Student: A methionine on the target meets several nonpolar side chains of the starting minibinder. The target is a GIY-YIG domain-containing protein from unclassified Elusimicrobiota.

Target sequence: MFRIILSERRYRFQPEALRAHAPRRPGVYLLLAGDGGAPKVLYVGAAIPGRGETVYAALAGHLMGNLRPNKTDLLKHARDLYFEFLAEADVSAPEDYLDIAGALAARTPPCIKPPGKGLASGRYDSVSLEVS

Starting binder: MRRRRRFEDDEEDFRRLLRRRRPLSGEEDEFIDRFIRRAAKSPFLTAGSLKDVKRFIKIELALAADPAAAARKIKRFKKLLAKLLNQ

In silico complex, binder last:
Amino acid sequence: MFRIILSERRYRFQPEALRAHAPRRPGVYLLLAGDGGAPKVLYVGAAIPGRGETVYAALAGHLMGNLRPNKTDLLKHARDLYFEFLAEADVSAPEDYLDIAGALAARTPPCIKPPGKGLASGRYDSVSLEVS
Amino acid sequence: MRRRRRFEDDEEDFRRLLRRRRPLSGEEDEFIDRFIRRAAKSPFLTAGSLKDVKRFIKIELALAADPAAAARKIKRFKKLLAKLLNQ
Repeated sequence: MFRIILSERRYRFQPEALRAHAPRRPGVYLLLAGDGGAPKVLYVGAAIPGRGETVYAALAGHLMGNLRPNKTDLLKHARDLYFEFLAEADVSAPEDYLDIAGALAARTPPCIKPPGKGLASGRYDSVSLEVS
Repeated sequence: MRRRRRFEDDEEDFRRLLRRRRPLSGEEDEFIDRFIRRAAKSPFLTAGSLKDVKRFIKIELALAADPAAAARKIKRFKKLLAKLLNQ
């Protein structure tokens, strides 16, 4: 069981918002399509040491095009792009962010799957979330 | 509760950030233009994406703490460009 708190807002996926709001620490982030109702999840990612490093660096990589999905990929699924991230999580180690991201992706399957190994540290048989 | 979590529209925080920007030097402007011309050769970036890339680099350089910090960011952007073109 991980207890998590998502960011206060969903921010526009653009340079100013990344600079102003994206955490400079490891964590989990979501790329979203905007609308008047429930947001559509496009991608769920985790940034940990050795893999994206920080949420800011990972989101910047998606924006700059050196991480997939890039903005071109995202715009195939939605016109208006946003991001959100974990504000807080009761992790024991940075690798736990992989498991949290995997559990979020299982709750609301993203339109674009993470490539390769996906989102699991291998440390847990099952993962559950309590979202505050 | 999620009802207070709406899509972001708070432009005052952005304007405050942008007001702290310093003017870029001619050399920095030339670097950015060259970067974008080369990045445009990537099949993975559209004109709209390149506009965001350009703005991102401008913001990062304009908010660098000092000239040495700006120079380090330019080195980092050169490495990222190489990765982008080799995808």

Tutor: That methionine is M64. Every structure and outcome here is computed, not measured. We compare each variant with the baseline, the best design so far.

Student: The binder's F14, in its first helix, rests against target E16 and A17. Does F14→M preserve, improve or reduce binding?

Tutor: Predicted binding improves, making this the baseline. Methionine touches the same residues, and its flexible chain may fit that helical surface better than a rigid ring.

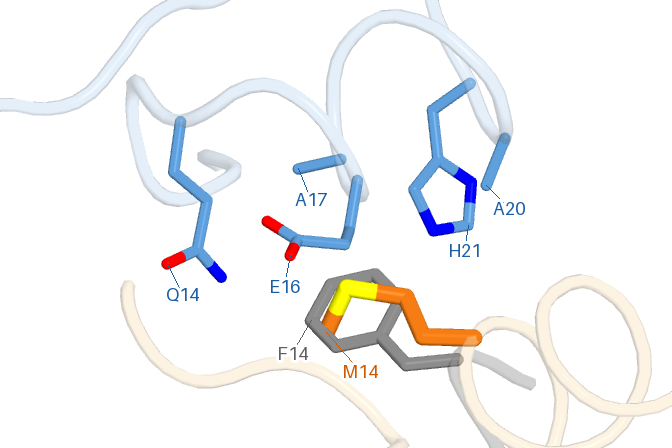
F14→M near target E16 and A17, with the old side chain gray, the new one orange and target residues blue. Only one of the repeated predictions is pictured each time, with dashes for its possible hydrogen bonds; the text counts only contacts that most of the models share.

Student: In the third helix, E60 forms a salt bridge with target R19 and a hydrogen bond with target Y56, while binder L63 also contacts R19. Does E60→Y + L63→N strengthen or weaken the complex?

Tutor: It weakens the modelled complex greatly, leaving no reliable placement. Losing the charge pair, the leucine packing or both could explain it.

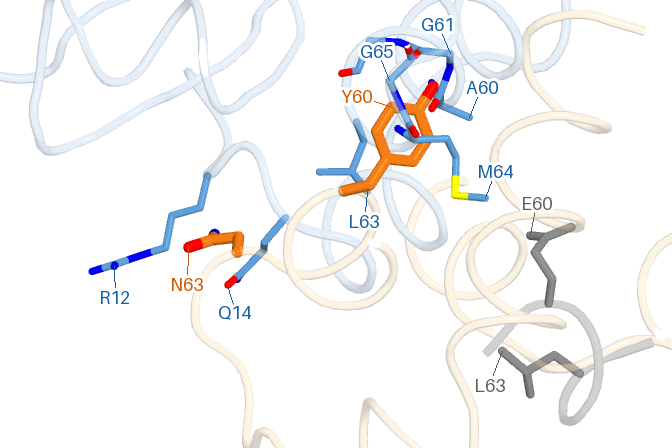
E60→Y + L63→N, overlaid on the baseline pose near target A60, L63 and M64.

Student: M14 touches target E16 and A17, V53 touches target M64, and I59 touches target P15, E16 and R19. What should I expect from M14→F + V53→L + I59→L?

Tutor: Probably diminished binding. F14 adds target A20 and L53 keeps M64, but L59 loses P15. Restoring phenylalanine may contribute, though the effects are inseparable.

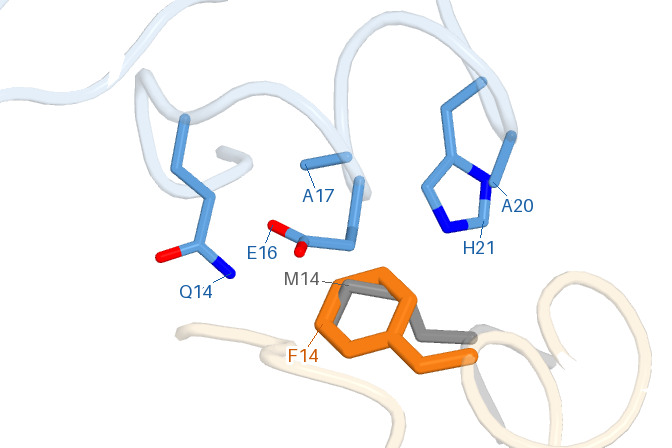
M14→F beside target E16, A17 and A20.

Student: Is M14→L alone, at that E16 and A17 contact, likely to make the binder stickier?

Tutor: No, likely far less sticky, with no dependable pose. Leucine is also nonpolar, so its branched shape may be the difficulty.

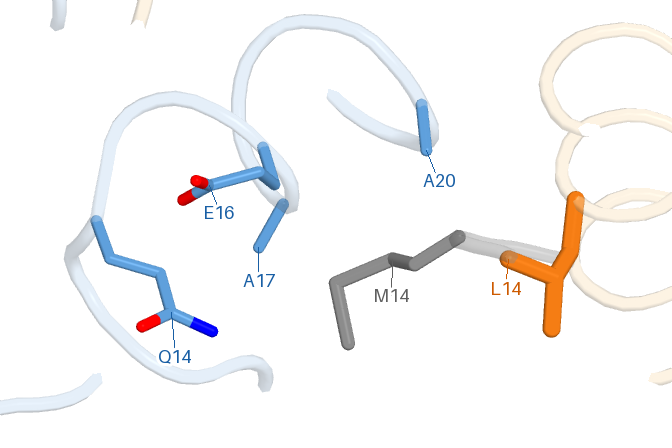
M14→L, overlaid on the baseline pose near target E16 and A17.

Student: Loop residue R5 lies against target L6 and R10 and pairs with target E84. F44, in another loop, touches target R68 and bonds to N70 through backbone. Is R5→A + F44→W predicted to bind better?

Tutor: No, predicted much worse, and its placement is uncertain. Alanine cannot keep the salt bridge, and tryptophan may crowd its loop.

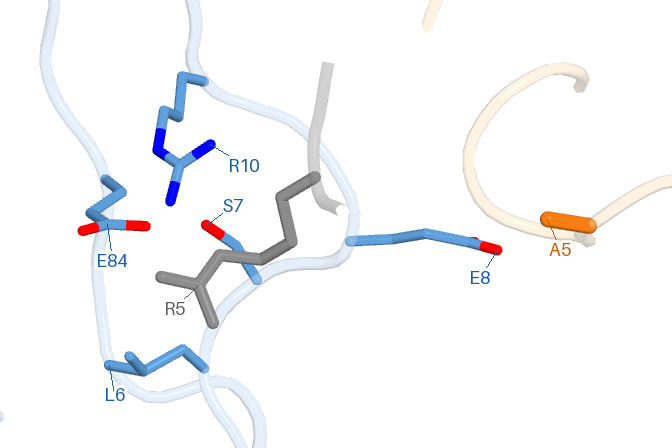
R5→A, overlaid on the baseline pose near target L6, R10 and E84.

Student: F77, in the fourth helix, leans on target M64. What happens to binding with F77→L?

Tutor: Predicted binding is sharply reduced, and no convincing pose emerges. The ring may be needed to cover the methionine or support the binder's own core.

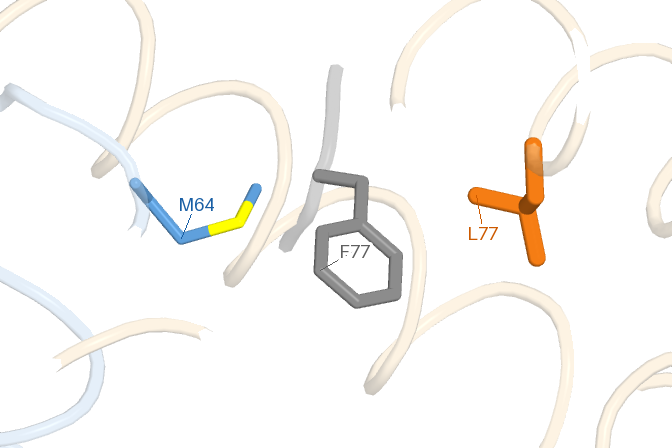
F77→L, overlaid on the baseline pose near target M64.

Student: On the binder's strand, F7 contacts target R10, G34, P39 and Y82, while E8 only grazes target R9 and R10. Does F7→Y + E8→V strengthen or weaken the complex?

Tutor: It strengthens the predicted complex, and both substitutions carry forward. Y7 hydrogen-bonds to R10, and V8 forms backbone bonds with target R10 and R12. Binder D9 also gains bonds to target R12, Q14 and Y82. Valine favors strands and may steady the pairing, although tyrosine could share the credit.

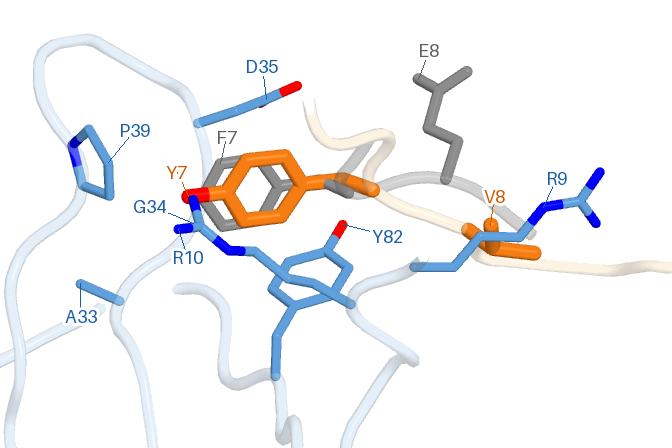
F7→Y + E8→V near target R9, R10, G34 and Y82.

Student: M14 now covers target E16, A17 and A20. What is the expected outcome of M14→N?

Tutor: Probably weaker binding. Asparagine keeps only E16, apparently too short and polar to cover the alanines.

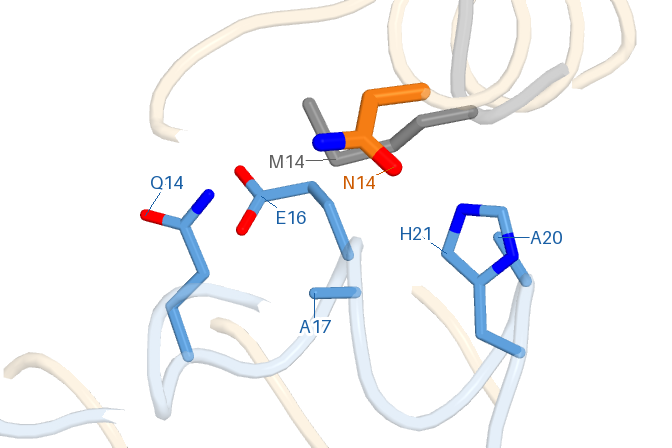
M14→N beside target E16, A17 and A20.

Student: F44 now has a backbone bond with target T72. In the third helix, D52 touches target P15 and L63 and pairs with K71, while F56 nestles among target P15, Y56, A60, L63 and M64. Is F44→Q + D52→L + F56→L likely to be stickier?

Tutor: No, likely much less sticky, without a trustworthy pose. A salt bridge and a central ring disappear together, and either might matter.

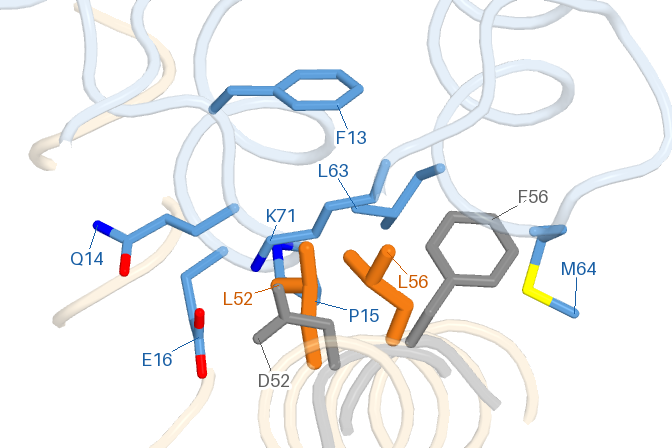
D52→L + F56→L, overlaid on the baseline pose near target P15, M64 and K71.

Student: F35, in the second helix, just brushes target M64, and F56 occupies that same hollow. Is F35→L + F56→H the better binder?

Tutor: No, predicted far worse, with placement unresolved. Histidine may be too polar for the hollow, or leucine may disturb the binder's core.

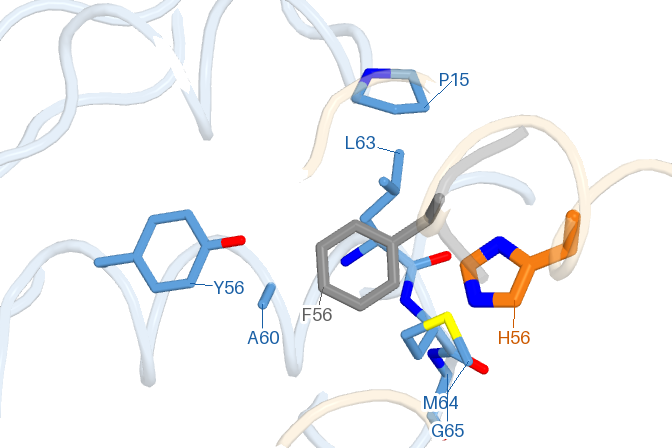
F56→H, overlaid on the baseline pose near target P15, Y56 and M64.

Student: R6 pairs backbone to backbone with target R10, and F56 and F77 both meet target M64. Does R6→I + F56→M + F77→L preserve binding?

Tutor: Predicted binding drops steeply, with no credible pose. F77→L did that alone earlier, so we learn little about the others.

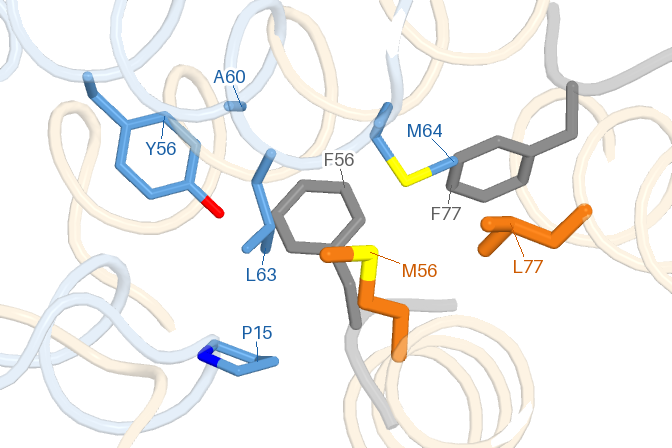
F56→M + F77→L, overlaid on the baseline pose near target P15, A60 and M64.

Student: In the third helix, S49 skims target K71 and T72, and L63 rests on target R19. Does S49→T + L63→P strengthen the complex?

Tutor: It weakens it greatly in the prediction. T49 remains peripheral, P63 hardly reaches R19, and binder D9 loses target Q14 and Y82. Proline plausibly distorts the helix.

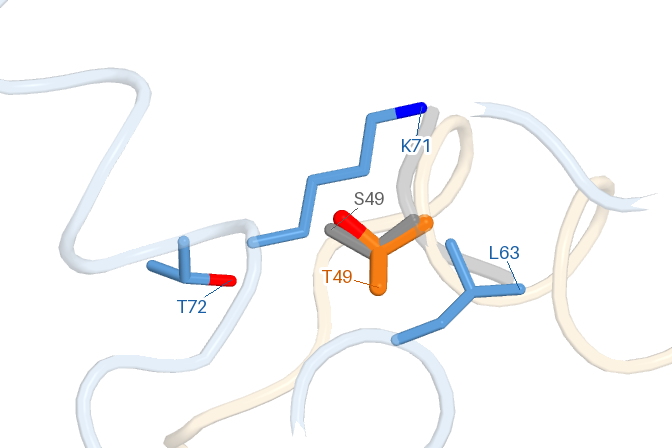
S49→T near target L63, K71 and T72.

Student: R5 pairs with target E84, and M14 covers target E16, A17 and A20. What do you expect from R5→D + M14→R?

Tutor: Probably greatly diminished binding. D5 only grazes target R9, R14 keeps just E16, and binder V8 and D9 lose their bonds to target R12. Charge reversal near E84 and lost alanine coverage are both plausible causes.

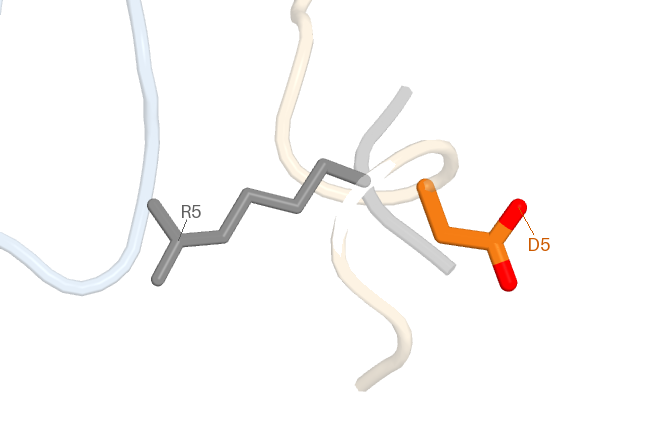
R5→D, with the baseline binder overlaid on the new pose and no target residue close enough to draw.

Student: F44 has its backbone bond to target T72, and L84, in the fourth helix, touches target G65. Is F44→Q + L84→S likely to be stickier?

Tutor: No, likely about unchanged, so the baseline stays. Q44 lies against target G65 and N66, while S84 has no lasting contact. This tolerance suggests that the earlier loss involving F44→Q came from D52→L, F56→L or both.

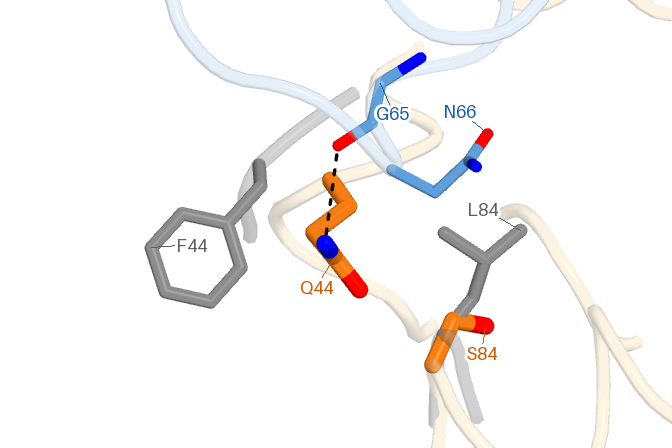
F44→Q + L84→S near target G65 and N66, with the baseline binder overlaid on the new pose.

Student: F44 bonds to target T72, and S49 skims K71 and T72. R55, in the third helix, touches target P15, bonds to Q14 and forms a salt bridge with E16. Is F44→L + S49→I + R55→Q the better binder?

Tutor: Yes, predicted better, and it becomes the baseline. L44 barely reaches target N70, I49 settles against target M64 and N70, and Q55 keeps P15 while hydrogen-bonding to E16. Extra nonpolar cover for M64 may help, but no substitution is isolated.

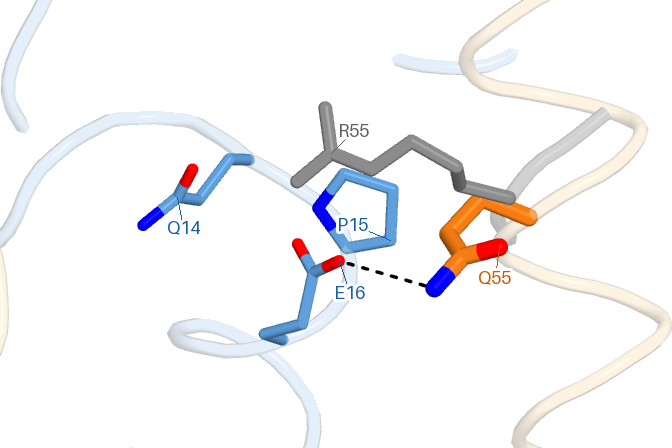
R55→Q beside target Q14, P15 and E16.

Student: L18, in the first helix, touches target E16, while D52 contacts target P15 and L63 and pairs with K71. How does L18→N + D52→E affect binding?

Tutor: Predicted binding is heavily reduced. N18 loses steady contact, and E52 keeps the salt bridge but leaves L63. Binder V8 and D9 also lose their bonds to target R12, perhaps because the binder shifts.

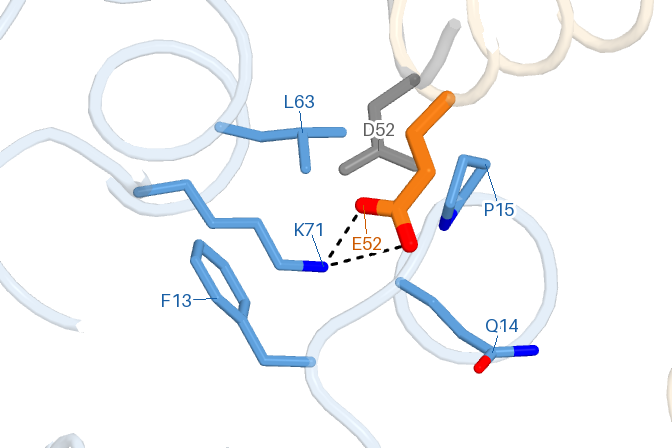
D52→E near target P15, L63 and K71.

Student: F56 touches target P15, Y56, A60 and M64, and terminal Q87 bonds to the backbone of target G65. Does F56→Y + Q87→F strengthen or weaken the complex?

Tutor: It weakens the modelled complex. The tyrosine keeps those neighbors, but F87 has no stable contact and binder I49 leaves M64. The lost hydrogen bond or a hydroxyl in nonpolar surroundings could be responsible.

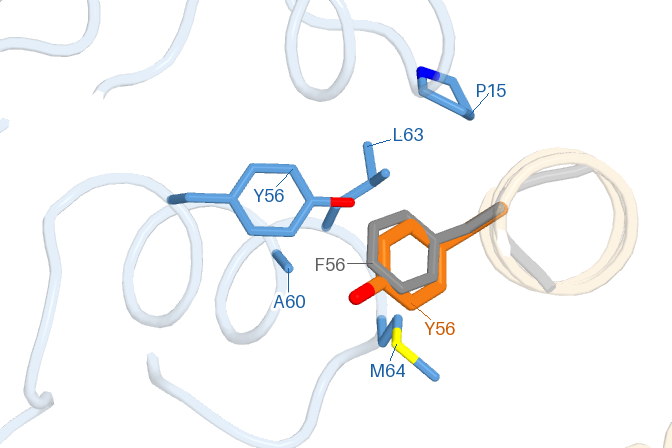
F56→Y among target P15, Y56, A60 and M64.

Student: Which design is best overall?

Tutor: The one carrying F7→Y + E8→V + F14→M + F44→L + S49→I + R55→Q, predicted to bind far better than the start, with a confidently modelled interface.

Final binder: MRRRRRYVDDEEDMRRLLRRRRPLSGEEDEFIDRFIRRAAKSPLLTAGILKDVKQFIKIELALAADPAAAARKIKRFKKLLAKLLNQ

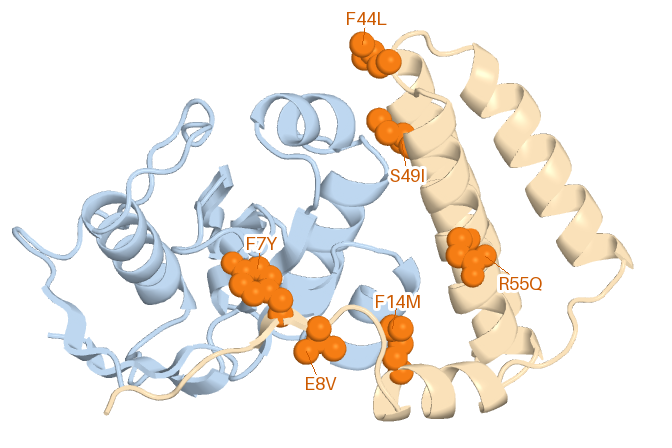
The final complex, with the target pale blue, the binder pale orange and substituted side chains as orange spheres.

Student: What does this target want from a binder?

Tutor: The predictions favor nonpolar cover around target P15 and M64, supplied by binder I49, V53, F56 and I59, with F77 retained. They favor a strand pairing with target R10 and R12, carrying Y7 and V8 and followed by D9, and flexible M14 over target A17 and A20.

The favored design also matches charges: binder R5 with target E84, D52 with target K71, and E60 with target R19 and R24. Position 44 seems tolerant, and neutral glutamine serves at 55.

The predictions argue against leucine or asparagine at binder position 14 and leucine at 77. Replacing F56, removing those charge pairs or putting proline in the third helix also looks risky, though that evidence comes only from combined substitutions.